Binder design against the LeuA allosteric domain

The target was a protein from an Actinomycetota bacterium, annotated as containing the allosteric (dimerisation) domain of 2-isopropylmalate synthase, LeuA. The site was a face of β-strands bordered by helices and loops.

Target sequence: MDNLVESQSVTKIENTIGEIDGIEAARIVANGDGIEEIHILSAPYKDVKRLGRDVESALIAKHGLAVDYRKISIAQVSAPQQPSANPSRLKLKSVSIETSGLSCRIGINLSYKEKDFEGVAQGASSSSGKKRLVAEATLKAIEKASSDTNFSLEGLETVSLGSRQGVCVCVNVLNDGIENCFTGSAIKNEGSENEAIVKAILAAVNRRFSLL

Starting minibinder, 71 residues: GRRVRRDEMLVIEIPPDGDRTANLYIRADRSVASLRRFFDLVADRYGDPDDLAYREATFAAAEAEFRRLRQ

The binder began with its second strand paired along target I74 to S78 and its first helix lying across the neighbouring strands. All structures and binding effects here were computed, not measured. Each trial was built on and compared with the best design so far, called the reference.

1. Y25→V/D51→E was predicted to diminish binding. On the binder's second strand, valine kept the backbone pairing with target I74 but lost the ring's packing against V48 and I74. The longer acid at loop position 51 lost its salt bridge to target R208. Either loss could have been responsible.

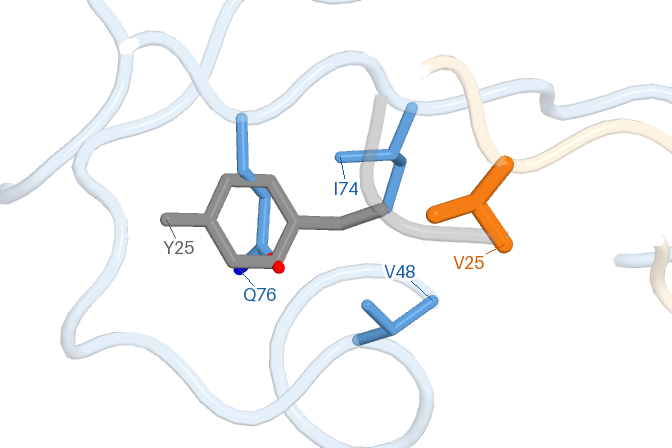
Y25→V near target V48, I74 and Q76, with the old side chain gray, the new one orange and target residues blue. Dashes in these pictures mark polar contacts in a single prediction; the text follows the consensus of the predictions, so the two can differ.

2. A22→P/S34→G made the modelled interaction much weaker, leaving no reliable placement. Binder A22 had rested against target V77, and S34 had hydrogen-bonded to target E37. Proline suits strands poorly and glycine loosens helices, so both binding elements may have suffered.

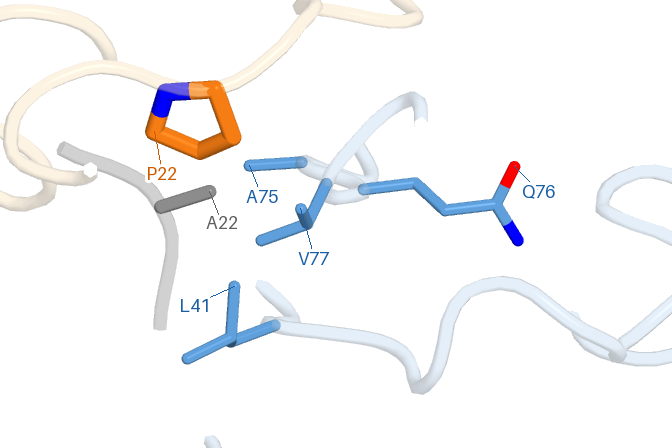
A22→P near target L41, A75, Q76 and V77.

3. With E13→Q/R20→D, predicted binding diminished. Strand position 13 made no lasting contact either way. The long loop arginine had lain against target V77 and P80, whereas the short aspartate only grazed the surface. The binder shifted and lost its contacts with target R208 and L211.

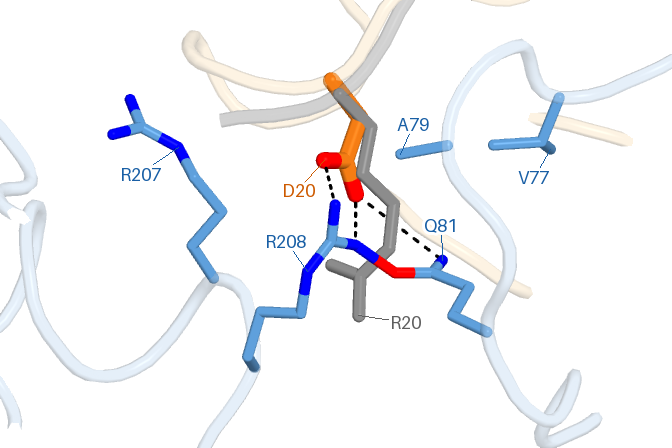
R20→D, overlaid, with target V77, A79, Q81, R207 and R208.

4. R30→Q weakened the modelled interaction. This loop position traded a hydrogen bond to the target's R70 backbone for one to S73, while binder R27 took over the R70 bond. That exchange did not obviously explain the decline.

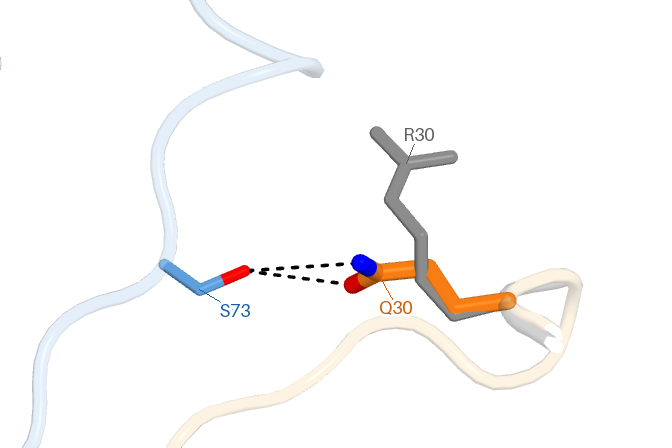
R30→Q, overlaid, beside target S73.

5. D7→E/D29→S was predicted to boost binding and became the reference. Neither loop aspartate had held a steady contact, nor did the new serine. Glutamate, one carbon longer, reached target R70 and formed a salt bridge, a plausible but unisolated source of the gain. Binder R27 also settled against target Y69, though binder D51 lost its bridge to R208.

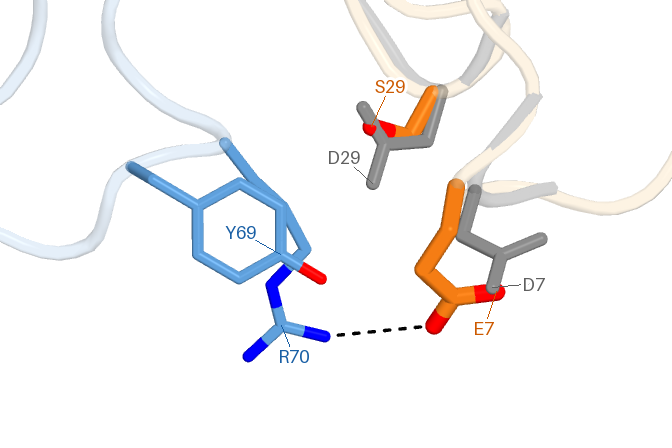
D7→E/D29→S, overlaid, with target Y69 and R70.

6. F38→L strengthened the modelled interaction and was carried forward. From the first helix, leucine touched the same target residues as phenylalanine: H39, S73, I74 and A75. The smaller side chain probably let the helix seat better, since binder R37 gained packing against target H39 and binder L41 against target A25.

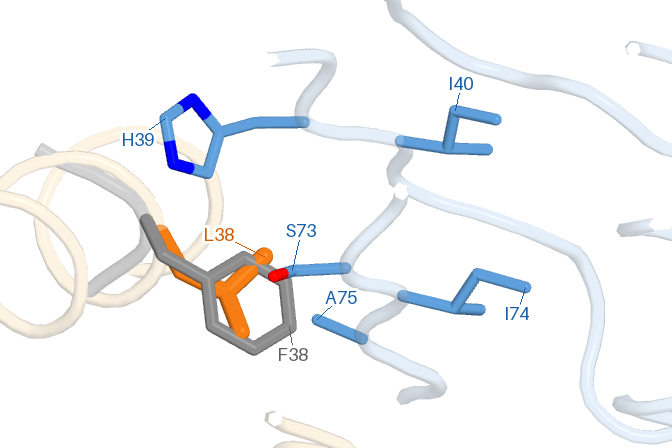
F38→L, overlaid, among target H39, I40, S73, I74 and A75.

7. S34→E left predicted binding about the same and was not kept. In the reference, this first-helix serine hydrogen-bonded to target H39. Glutamate gave that up and lay against target E37, where added contact may have offset the lost bonding and the like charges.

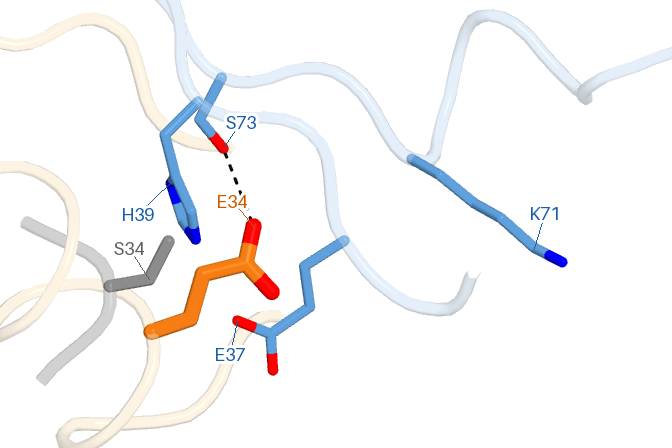
S34→E near target E37, H39, K71 and S73.

8. R37→D/D40→Y/Y46→W greatly diminished predicted binding. All lay in the first helix. Aspartate lost the arginine's salt bridge to target E37 and its packing against V29, while position 40 stayed out of contact. Tryptophan still touched target V77 but lost L41 and the hydrogen bond to E24, and the binder moved. Charge reversal beside an acid was a likely contributor, though untested alone.

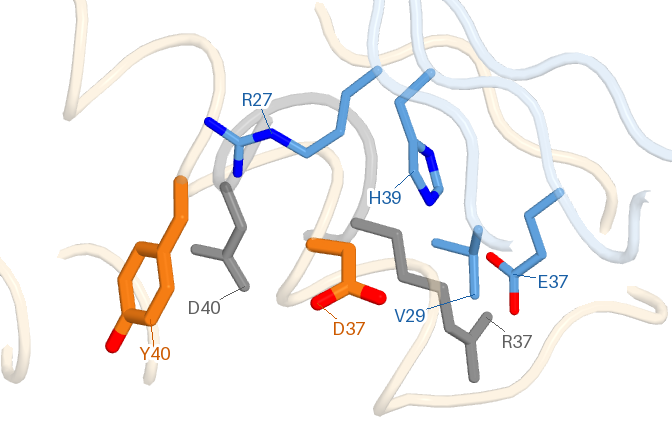
R37→D/D40→Y near target R27, V29, E37 and H39.

9. After I26→L, the modelled interaction was essentially unchanged, and the reference stood. Both isomers only brushed target S73 from the second strand, so their shape apparently mattered little.

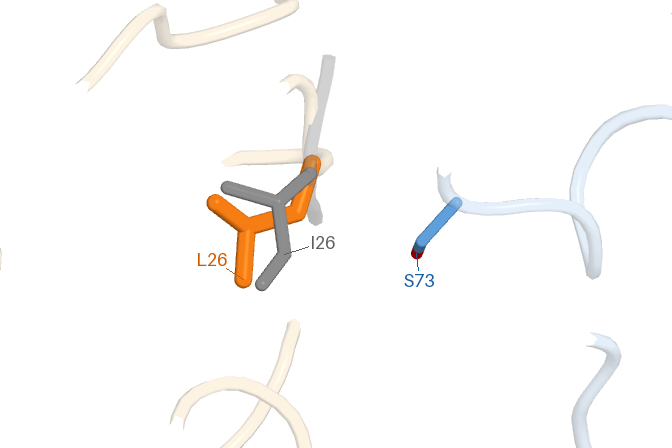
I26→L beside target S73.

10. R30→Q/S34→E/Y46→F was predicted to boost binding, and all three changes were carried forward. Q30 hydrogen-bonded to the target's R70 backbone, replacing the arginine's links to E36 and E37. Binder E34 lay against target E37 and H39, and F46 kept the packing against target L41 and V77 without the hydrogen bond to E24. Binder E7 lost its R70 bridge, but binder R6 gained one to target E56 and rested against Y69. The first two changes had not helped singly, so the gain could reflect F46, the combination or the different background.

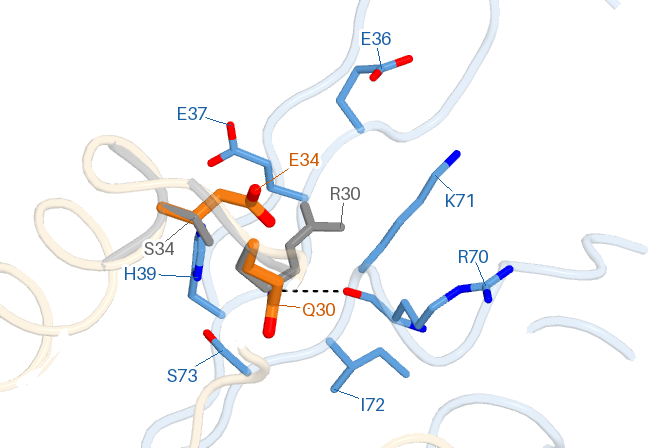
R30→Q/S34→E, overlaid, with target E36, E37, H39, R70 and S73.

11. E7→Y/A22→T/Y54→N made the modelled interaction weaker. Threonine preserved the contact with target V77, but asparagine in the second helix lost the tyrosine's hold on target R207 and R208. The binder shifted, and its N-terminal loop, now bearing Y7, left target Y69 and E56 for I97 to T99. Those new contacts apparently did not compensate.

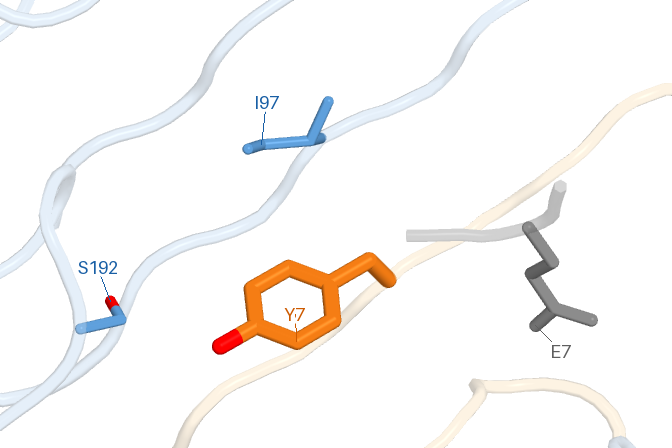
E7→Y, overlaid, with target I97 and S192.

12. Y54→F was predicted to diminish binding. Tyrosine had hydrogen-bonded to the target's R207 backbone and lain against R207 and R208. Phenylalanine held no steady contact, the binder shifted, and its R6 lost target E56 and Y69. Since only a hydroxyl was removed, that group probably helped hold the ring in place.

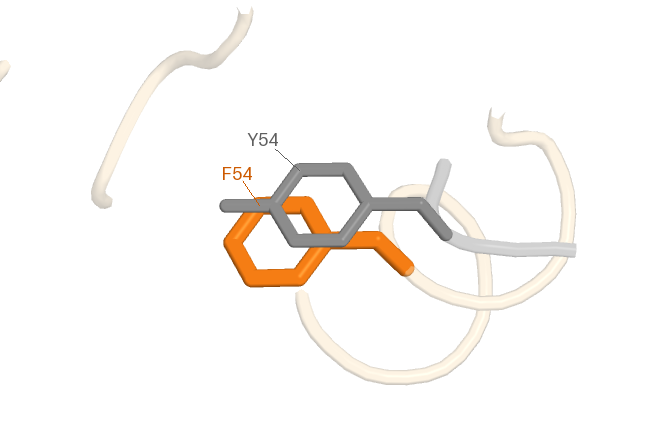
Y54→F, overlaid, with no target residue close enough to be drawn.

13. With Q30→I/A53→Y, the modelled interaction became far weaker. Isoleucine had no polar group to keep the hydrogen bond to target R70. In the second helix, the bulky tyrosine merely skimmed target R207, and neighbouring binder Y54 lost its bond to that residue, perhaps through crowding. Binder E8 also lost its salt bridge to target K49.

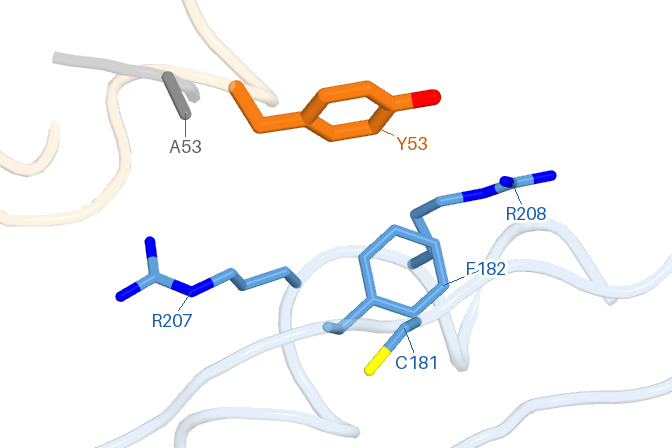
A53→Y near target C181, F182, R207 and R208.

14. Y25→T/D51→E diminished predicted binding. Like valine earlier, threonine kept the strand pairing but not the ring's packing, here against target V48, I74 and Q76. Binder E51 lost the salt bridges to target R207 and R208, and the binder shifted. Both trials at position 25 included D51→E, so the effects remained inseparable.

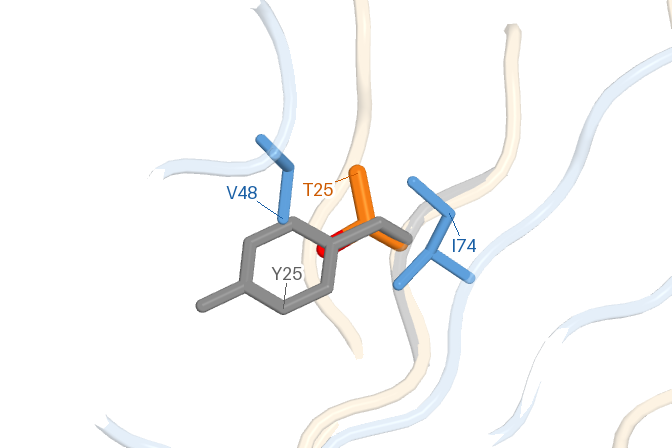
Y25→T, overlaid, with target V48 and I74.

15. D19→G/N23→I made no real difference to predicted binding and was set aside. Glycine gave up a loop salt bridge to target R89, while isoleucine kept the pairing with target Q76, which needed only backbone atoms. The binder shifted, gaining contact between its I26 and target S73 but losing those of D51 and Y54 with target R207. The contacts did not explain why these losses were tolerated.

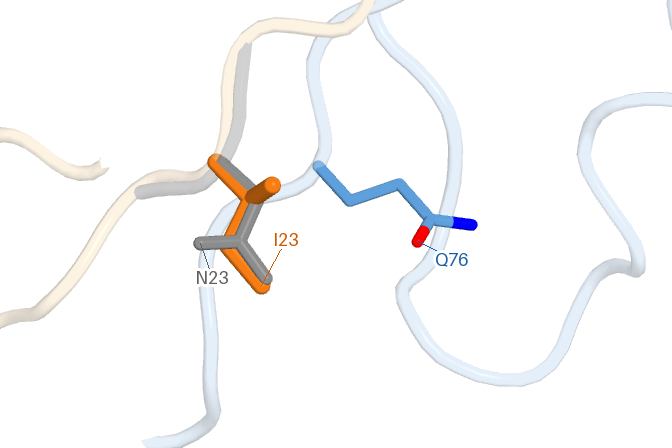
N23→I, overlaid, beside target Q76.

16. L38→R was predicted to diminish binding sharply, and no dependable pose emerged. Leucine had nestled against target S73, I74 and A75. Arginine probably forced a long, charged side chain into a tight, uncharged patch, consistent with leucine also outperforming the bulkier phenylalanine.

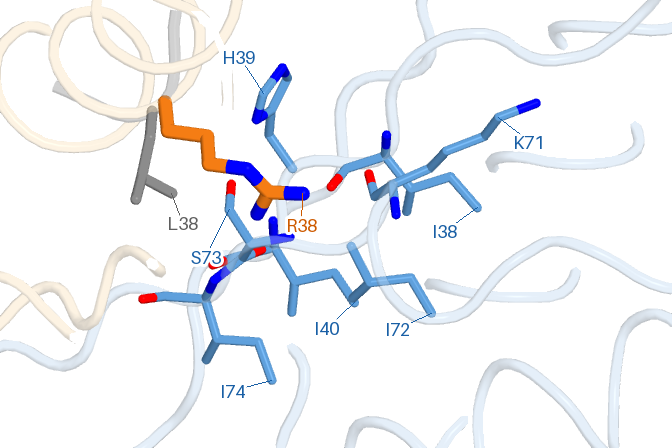
L38→R on the reference pose, among target H39, I40, S73 and I74.

17. L24→Q/E34→S/Y54→H left the modelled interaction much weaker, with no convincing arrangement of the complex. Binder L24 had only brushed target I74 and A75, but a polar replacement may have unsettled the binder's fold. Serine had been workable at 34 earlier, whereas histidine replaced the tyrosine that held target R207 and R208. No single cause could be assigned.

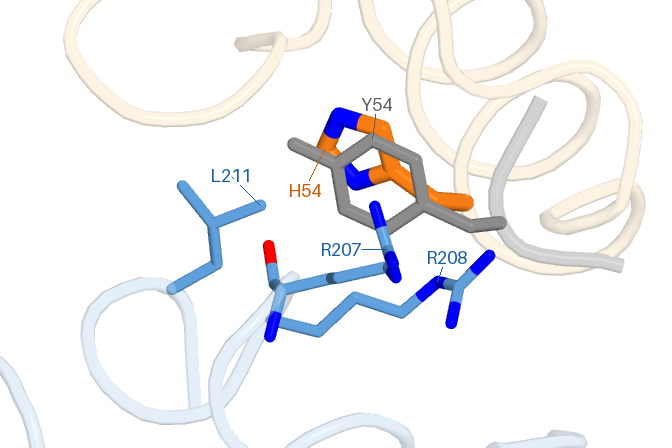
Y54→H on the reference pose, near target R207, R208 and L211.

The best design came from trial 10 and carried D7→E/D29→S/R30→Q/S34→E/F38→L/Y46→F. It was predicted to bind far better than the start, with a confidently modelled interface.

Final sequence: GRRVRREEMLVIEIPPDGDRTANLYIRASQSVAELRRLFDLVADRFGDPDDLAYREATFAAAEAEFRRLRQ

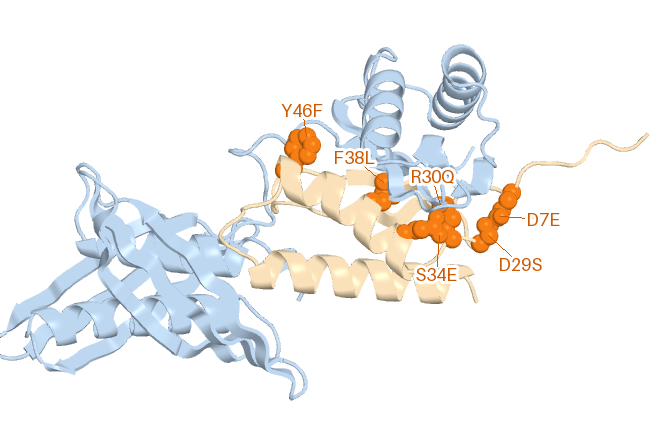
The final complex, with the target pale blue, the binder pale orange and side chains that differ from the start as orange spheres.

Overall, the predictions favored a binder strand, T21 to Y25, paired with target I74 to S78, beside a helix presenting hydrophobic side chains to the sheet. The clearest preferences were leucine at binder 38, against target S73 to A75, and tyrosine with its hydroxyl at binder 54, against target R207 and R208. Binder L41 and F46 extended the hydrophobic contact over target L41 and V77.

Evidence from combined changes also favored an aromatic ring at binder 25 against target V48, a long side chain at 20 against target P80, and a hydrogen-bonding one at 30. Charges were best matched, with binder R37 facing target E37, binder R6 facing target E56, and the short binder D51 facing target R207 and R208. Binder positions 19, 23, 26 and 34 tolerated some variation. The predictions argued against arginine at 38 and removing the hydroxyl at 54, and less directly against proline in the pairing strand, glycine in the first helix, an acid at 37 and bulk at 53.